Interviewer: The target is an AB hydrolase-1 domain-containing protein from Bacteroidota, and the binder is a nanobody.
Target sequence: MKNLLITIAMSVLAYTSFASTTKSNKKMETIILVHGAWADVSSWDAVVPLLKAQGHEVIAINLTGHGKDQTPFAKITFQTYVDQVKAAIGSRNNVILVGHSFAGLIISQVAEEIPSQIKKLVYLAAALPIDGDSLLGLAGQDSNSHISGSLTVDKEHGAAIIAKEGVADILAADAPQQVQEYLAANIKPEPLAPLAEKVHLTEKNFGSVKKVYIYTINDHTISYIAQQRMVKAGKVEKVYTLQSSHTPFISMPDKLSDIIIAESK
Starting nanobody: EVQLVESGGGLVQTGDSLRLSCAASGSTGLILLMAWFRQAPGKQRELVARVGLLGSTKYADFAKVRFTISRDTAKQTVYLQMSSLRPEDTAVYYCAVAVDGEEYWGQGTQVTVSS

Here is the predicted structure of the unmutated complex.
């Protein structure tokens, strides 16, 4: 009862300003937001309300083993994330999938498996794969990334760990020091196995789905040069550019949300 | 769990000022966006203003000259300074945040502006 009333009130407020006149003529799209490695659903806390205010249905995913989810890493595979996103899509069609960072691989594999349900893939500072790529493989090709200098692989516990001292530079170089310190203090290990797993993509399925890439020019996690290489290799024609670090949902959520809204039409 | 406590509402006269505040407590983490909404009798709830973690703001057209939103991140508190109040500003004012993908709302504070 309480959670339902809170949800209805927020949705009504975000949805109903001019809603009956404007939104009765507008096709509503479902937008799925998928966070990257070392993050959680809170990445989208500023973006979700902005998208809902336009009348969209918005589902922000908290990947298994992230945030408050305590699932043991040994139970988590790359397919765990893919299945989680597919379950959230359910029977919906014309879905917009937004993937940040590592989640570029997740949304790519979802589009391979259910291409007819996906209207568009939006890659936000993300891994944009070709067939056979993995995150660790792509990261190994990015000589301009700062992540390798702070990355530790703990094979015993199946975890990839970013040293706290590197977090501000790697993830949030354009955020205030207080925000950088918060992120460093709260960063958690990442399940390792999904980072090493390869996508399996075909021209018929994944290749048929429309793609948009959002560049982050000052990104120290996935360098701008690496982003440009992936966009060229993936033949993505529609691009946007943000003057941001790896995390524009912190530094410029309004500009980011405007792009997502434009691509949902 | 996140709790929002609003204060500062009341009965004032046309032309007066009021300052609303809303403190967030509990397991908040970083609150990336804080907002004020209002609902007048018989009308739908509408955005008044919002403020991001880095201080970016957006205002509804009716608010952008007369109202100022601000936040104190250390106190996890959002403020709405309302100036030159008019009878049409009479409403229940609500603060709202999103935390970990869930929306939280205060219970609202009544602002009544007499002519």
């Amino acid at each position: 009862m309480k959670n339902l009333l809170i949800t209805i009130a927020m949705s009504v407020l975000a949805y109903t300003s001019f809603a009956s006149t404007t939104k009765s003529n507008k096709k509503m799209e479902t937008i799925i937001l998928v966070h990257g490695a070392w993050a959680d659903v809170s990445s989208w806390d500023a973006v979700v309300p902005l998208l809902k205010a336009q009348g969209h249905e918005v589902i922000a995913i908290n990947l298994t083993g992230h945030g408050k989810d305590q699932t043991p890493f040994a139970k988590i595979t790359f397919q765990t994330y893919v299945d989680q996103v597919k379950a959230a899509i359910g029977s919906r069609n014309n879905v917009i999938l937004v993937g940040h960072s590592f989640a570029g691989l997740i949304i790519s594999q979802v589009a391979e498996e259910i291409p007819s349900q996906i209207k568009k893939l939006v890659y936000l500072a993300a891994a944009l794969p070709i067939d056979g790529d993995s995150l660790l493989g792509l990261a190994g090709q990015d000589s301009n990334s700062h992540i390798s200098g702070s990355l530790t692989v703990d094979k015993e516990h199946g975890a990839a760990i970013i040293a706290k001292e590197g977090v501000a530079d790697i993830l949030a170089a354009d955020a205030p020091q207080q925000v950088q310190e918060y992120l460093a203090a709260n960063i958690k290990p990442e399940p390792l196995a999904p980072l090493a797993e390869k996508v399996h993509l075909t021209e018929k399925n994944f290749g048929s789905v429309k793609k948009v890439y959002i560049y982050t020019i000052n990104d120290h996690t996935i360098s701008y040069i690496a982003q440009q290489r992936m966009v060229k290799a993936g033949k993505v024609e529609k691009v946007y550019t943000l003057q941001s670090s790896h995390t524009p949902f912190i530094s410029m959520p309004d500009k980011l949300s405007d792009i997502i809204i434009a691509e949902s039409k | 769990e996140v709790q929002l406590v609003e204060s500062g509402g009341g009965l004032v006269q046309t032309g007066d000022s009021l300052r609303l505040s809303c403190a967030a407590s509990g397991s908040t983490g970083l609150i990336l966006l804080m907002a004020w909404f209002r609902q007048a009798p018989g009308k739908q709830r509408e955005l008044v203003a919002r403020v991001g973690l880095l201080g970016s703001t957006k205002y509804a057209d009716f608010a952008k000259v007369r109202f100022t939103i601000s936040r104190d991140t250390a106190k996890q508190t959002v403020y709405l300074q309302m100036s030159s109040l008019r009878p049409e500003d009479t409403a229940v004012y609500y603060c709202a945040v999103a935390v970990d993908g869930e929306e939280y709302w205060g219970q609202g504070t009544q602002v009544t502006v007499s002519s």
Every structure and every binding outcome discussed here comes from a computer model's prediction; none has been measured in the lab. The first candidate carries leucine 32 to isoleucine. What does that leucine do?

Designer: Counting straight along the nanobody chain, Leu32 sits in CDR1, where it rests against target residues Asp45 and Ala46. With the edit, predicted affinity decreases, so the starting design stays the best design so far. Ile32 keeps Ala46 and reaches target Ile250, but loses Asp45, and the whole pose shifts. Isoleucine is as greasy as leucine but branches nearer the backbone, so shape is the likely issue.

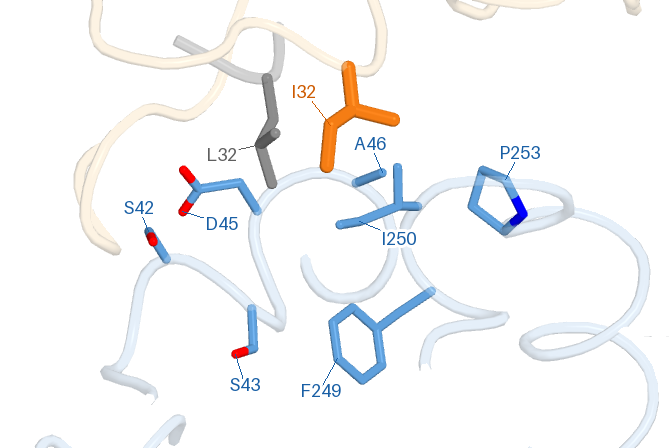
Leucine 32 to isoleucine, with the old side chain gray, the new one orange and target residues, including Asp45, Ala46 and Ile250, blue. These views use one predicted model apiece and draw its polar contacts as dashes; some don't hold up in repeat predictions, and the text doesn't count them.

Interviewer: Next, leucine 54 to methionine. Where is that?

Designer: In CDR2, with Leu54 lying against target Pro176 and Ser251. This candidate is predicted to bind more tightly and becomes the best design so far. Met54 touches the same two residues, while the binder's Glu103 gains a hydrogen bond to target Ser17. Methionine's longer, still nonpolar chain may suit this surface, though the contacts hardly explain the gain.

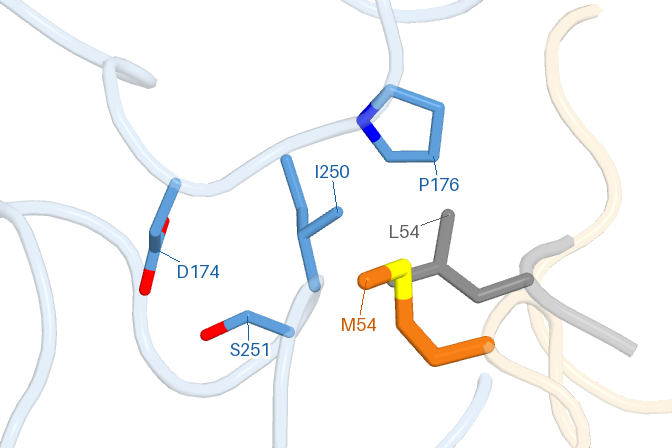
Leucine 54 to methionine, near target residues Asp174, Pro176, Ile250 and Ser251.

Interviewer: Back in CDR1, what about leucine 33 to isoleucine?

Designer: Leu33 nestles against target Ala46 and Pro49. The edit costs a great deal: predicted affinity decreases sharply, and the best design so far is unchanged. Ile33 holds Ala46 but loses Pro49. The pose moves, and hydrogen bonds from the binder's Ser56 to target Asp254 and from Glu103 to Ser17 disappear. As at position 32, the changed side-chain shape probably fits less well.

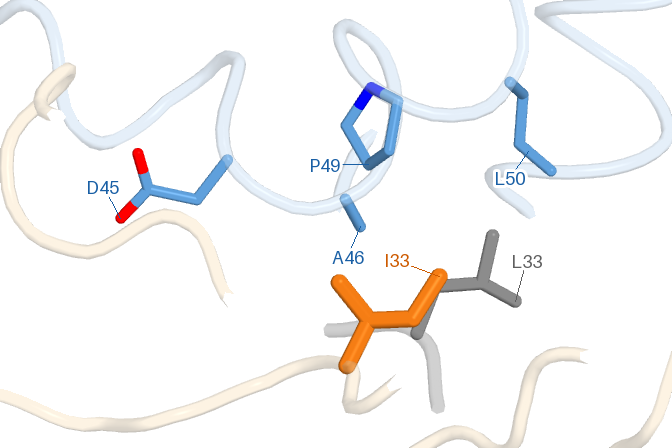
Leucine 33 to isoleucine, near target residues Asp45, Ala46, Pro49 and Leu50.

Interviewer: Now CDR3: alanine 98 to leucine.

Designer: Ala98 is small and touches only target Asp45. The larger residue is predicted to bind more weakly, so the edit is dropped. Yet Leu98 makes more contacts, meeting target Phe18, Asp45, Val48 and Pro49. The contact list therefore doesn't explain the loss; the extra bulk may be crowding a tight spot.

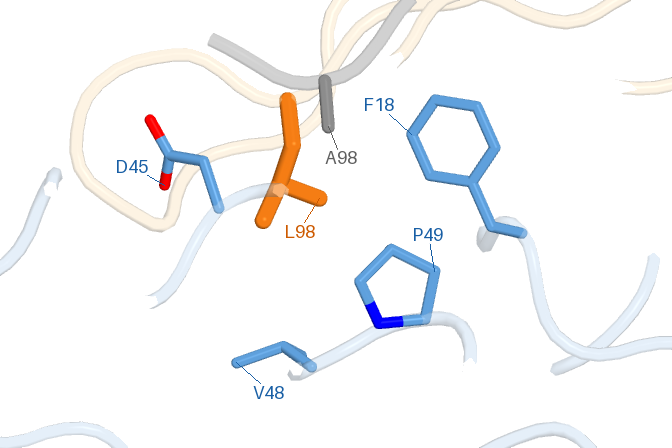
Alanine 98 to leucine, near target residues Phe18, Asp45, Val48 and Pro49.

Interviewer: The next candidate has two edits, leucine 53 to threonine and aspartate 100 to glutamate. What are the originals doing?

Designer: Leu53, in CDR2, lies against target Val179. Asp100, in CDR3, forms a salt bridge with target Lys68, and its backbone hydrogen-bonds to target Asp45, though its negative charge also sits near those of Asp40 and Asp45. Together, the edits lower predicted affinity, and neither is kept. Thr53 still touches Val179 and adds a hydrogen bond to the backbone of target Ile250; Glu100 keeps both the salt bridge and the backbone bond. Contact between the binder's Leu32 and Asp45 is lost. One possible cost is swapping a greasy side chain for a polar one beside Val179, but the pair can't be separated.

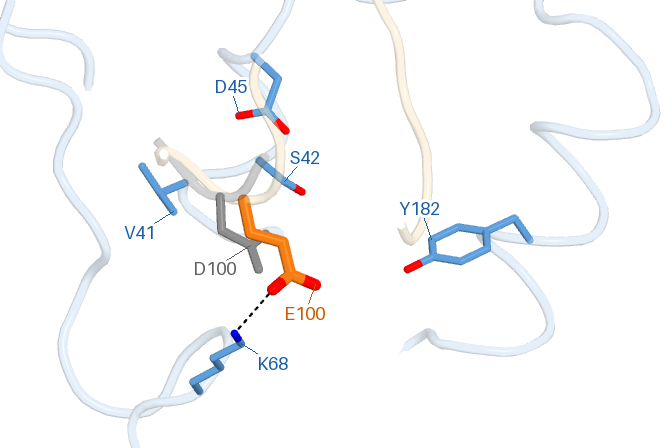
Aspartate 100 to glutamate, from the candidate that also carries leucine 53 to threonine, near target residues Asp45, Lys68 and Tyr182.

Interviewer: Position 32 again, this time leucine to phenylalanine.

Designer: Leu32 still sits against target Asp45 and Ala46. Here too, the candidate is predicted to bind more weakly, and leucine remains. Phe32 keeps both neighbors and adds target Ile250, so its own contacts don't account for the drop. The ring may simply be too large for the space.

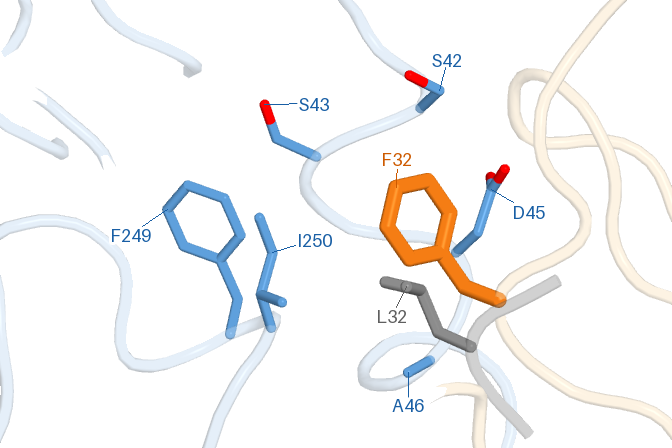
Leucine 32 to phenylalanine, near target residues Asp45, Ala46, Phe249 and Ile250.

Interviewer: Then glycine 101 to arginine. Could a positive charge help beside Asp45?

Designer: Gly101, in CDR3, offers only a backbone hydrogen bond to target Asp45. Arg101 does form a salt bridge with Asp45 and touches target Val41 and Val48, but the predicted loss of affinity is large, and the glycine stays. The pose shifts, and the binder's Leu32, Leu33 and Ser56 lose contacts with target Asp45, Pro49 and Asp254. Arginine's size probably outweighs its favorable charge.

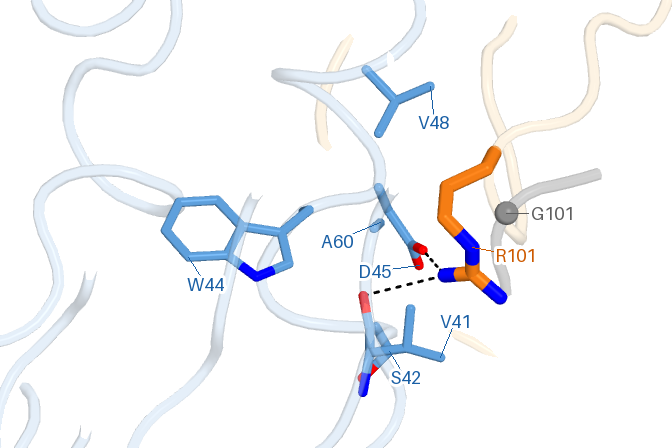
Glycine 101 to arginine, near target residues Val41, Asp45, Val48 and Ala60.

Interviewer: What about aspartate 100 to threonine, on its own?

Designer: That removes the negative charge that pairs with target Lys68. Predicted affinity falls steeply, and the edit is not carried forward. Thr100 retains the backbone hydrogen bond to target Asp45 and nothing more. Threonine, small and uncharged, likely can't make up for the lost salt bridge.

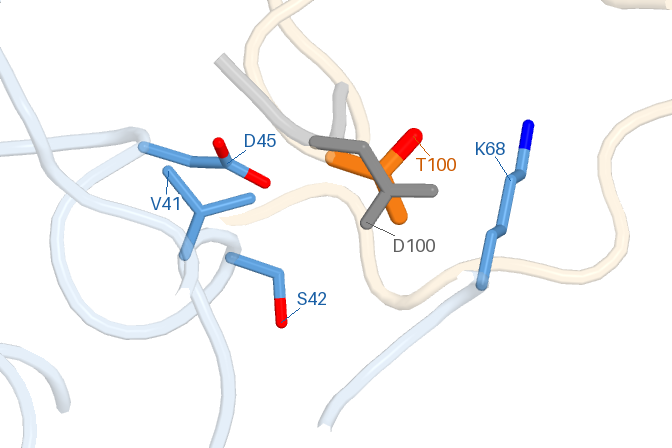
Aspartate 100 to threonine, near target residues Val41, Ser42, Asp45 and Lys68.

Interviewer: And if valine 99 and aspartate 100 both become phenylalanine?

Designer: Val99 only grazes target Asp45, while Asp100 has the roles already described. This candidate comes out about level in predicted affinity, so the best design so far holds its place. Phe99 still only grazes Asp45. Phe100 gives up the salt bridge but lies against target Asp40, Val41, Ser42 and Lys68, keeping the backbone bond to Asp45. Broad aromatic contact may offset the lost charge pairing, though two edits changed at once.

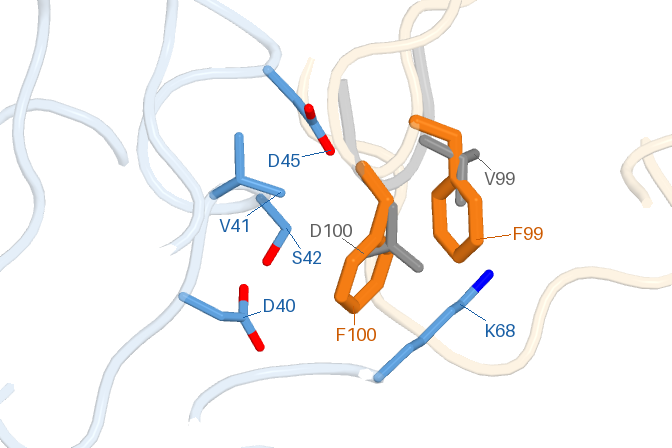
Valine 99 and aspartate 100, both to phenylalanine, near target residues Asp40, Val41, Asp45 and Lys68.

Interviewer: Glutamate 102 to leucine?

Designer: Glu102, also in CDR3, has no lasting contact with the target. The edit makes little difference to predicted affinity and isn't adopted. Leu102 finds no steady partner either, and the hydrogen bond from the binder's Glu103 to target Ser17 goes. A side chain that doesn't engage the target plausibly has little influence.

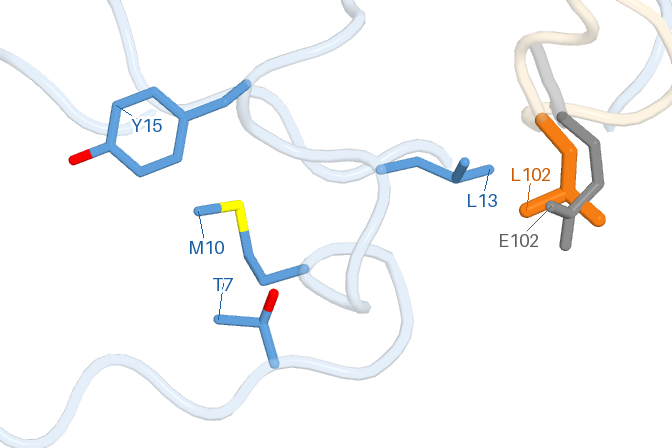
Glutamate 102 to leucine, shown with target residues Thr7, Met10, Leu13 and Tyr15.

Interviewer: Glycine 101 returns, now to alanine.

Designer: The glycine's contribution is still its backbone hydrogen bond to target Asp45. With alanine, predicted affinity increases, and this candidate becomes the best design so far. The backbone bond survives, and neighboring Asp100 now touches target Val41. Alanine adds only a methyl group, small enough, it seems, to avoid arginine's disruption.

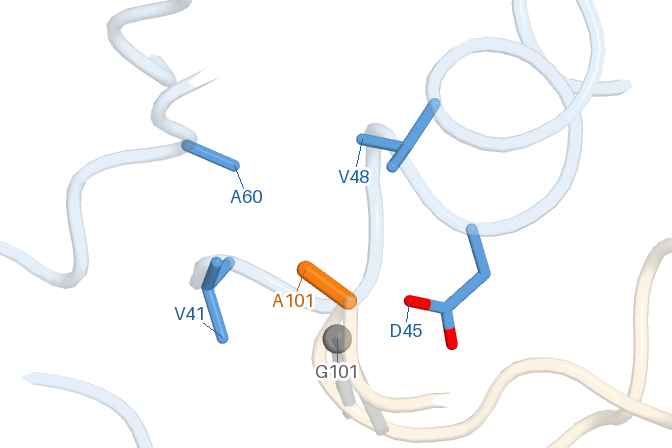
Glycine 101 to alanine, near target residues Val41, Asp45, Val48 and Ala60.

Interviewer: Another pair, in CDR2: glycine 52 to phenylalanine and serine 56 to glutamine.

Designer: Gly52 makes no steady target contact; Ser56 hydrogen-bonds to target Asp254. The double edit is predicted to bind more tightly and is carried forward. Phe52 covers target Ala46, Leu50, Pro253 and Asp254, and the Gln56 side chain hydrogen-bonds to the backbone of Ser251. The binder's Arg50 loses its salt bridge with Asp254. The large aromatic surface is a likely contributor, but the two edits' shares are unknown.

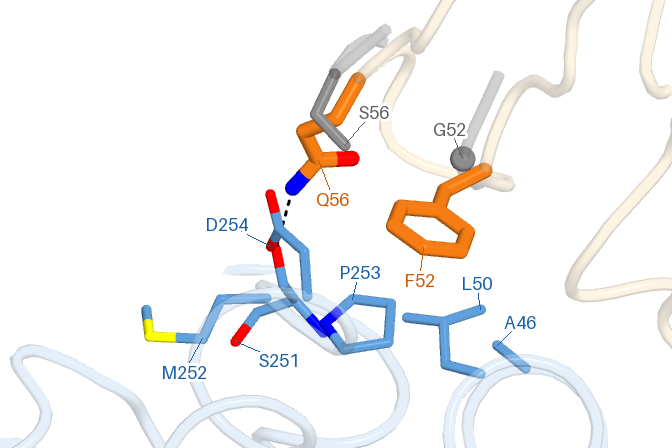
Glycine 52 to phenylalanine and serine 56 to glutamine, near target residues Ala46, Leu50, Ser251, Pro253 and Asp254.

Interviewer: With those in place, methionine 54 to alanine?

Designer: Met54 now lies against target Ala175, Pro176 and Ser251. Trimming it leaves predicted affinity about the same, so methionine stays. Ala54 touches only Ser251. The binder's Leu30 gains target Val179 but loses its backbone hydrogen bond to Tyr182. The longer side chain's contacts apparently add little in this context.

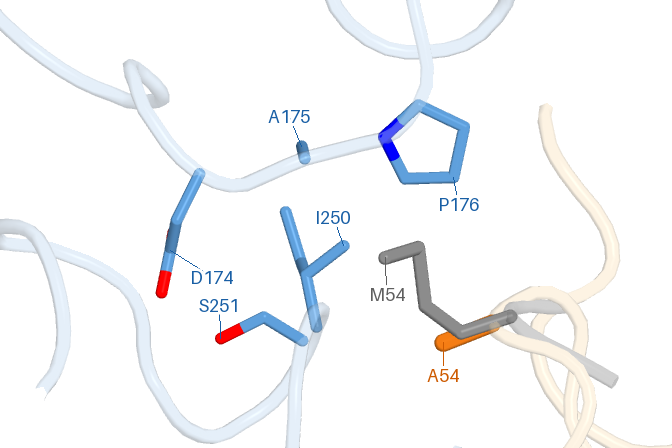
Methionine 54 to alanine, near target residues Ala175, Pro176, Ile250 and Ser251.

Interviewer: And glutamate 103 to threonine?

Designer: Glu103, in CDR3, lies against target Phe18, and its side chain hydrogen-bonds to that residue's backbone. Again there is no real change in predicted affinity, and the glutamate is kept. Thr103, shorter and uncharged, has no steady target contact, which suggests that the glutamate's contacts contribute little.

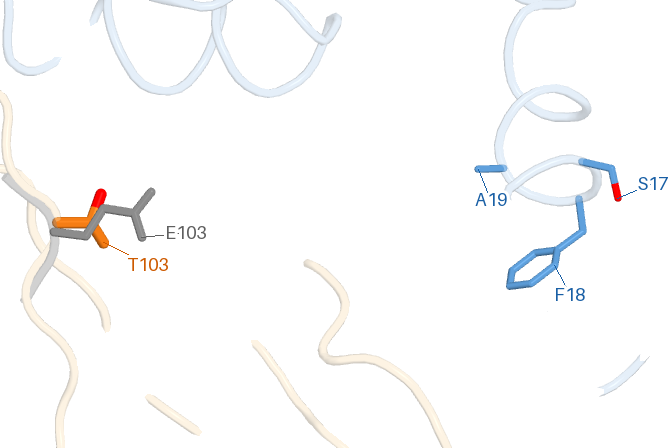
Glutamate 103 to threonine, near target residues Ser17, Phe18 and Ala19.

Interviewer: Where does that leave the design?

Designer: That was the last candidate. The overall best carries leucine 54 to methionine, glycine 101 to alanine, glycine 52 to phenylalanine and serine 56 to glutamine. It is predicted to bind far more tightly than the start.
Final nanobody: EVQLVESGGGLVQTGDSLRLSCAASGSTGLILLMAWFRQAPGKQRELVARVFLMGQTKYADFAKVRFTISRDTAKQTVYLQMSSLRPEDTAVYYCAVAVDAEEYWGQGTQVTVSS

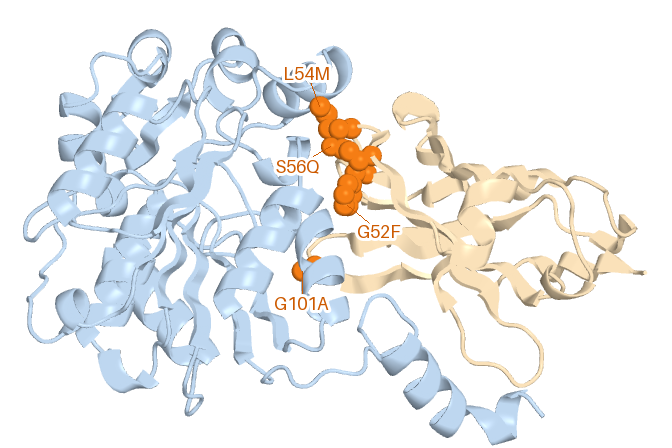
The whole final complex, with the target pale blue, the nanobody pale orange and the side chains that differ from the start as orange spheres.

Interviewer: So what does this target want from a binder?

Designer: The predictions favor leucine at 32 and 33, against the target's Asp45, Ala46 and Pro49; isoleucine at either position, or phenylalanine at 32, is predicted to weaken binding. Position 98 favors small alanine over leucine. Position 101 also wants something small: alanine beats glycine, while arginine is strongly disfavored despite its salt bridge.

At 100, aspartate pairs with Lys68, and threonine is a poor substitute. Phenylalanine holds level, but alongside a second edit, and glutamate was tried only with the change at 53, so its own effect is unresolved. In CDR2, phenylalanine 52 with glutamine 56 is favored as a pair. Methionine 54 improves on leucine, yet alanine later does about as well. Positions 102 and 103 look tolerant of the single changes tried. Above all, avoid bulk at 98 and 101, and don't judge an edit by its number of contacts alone.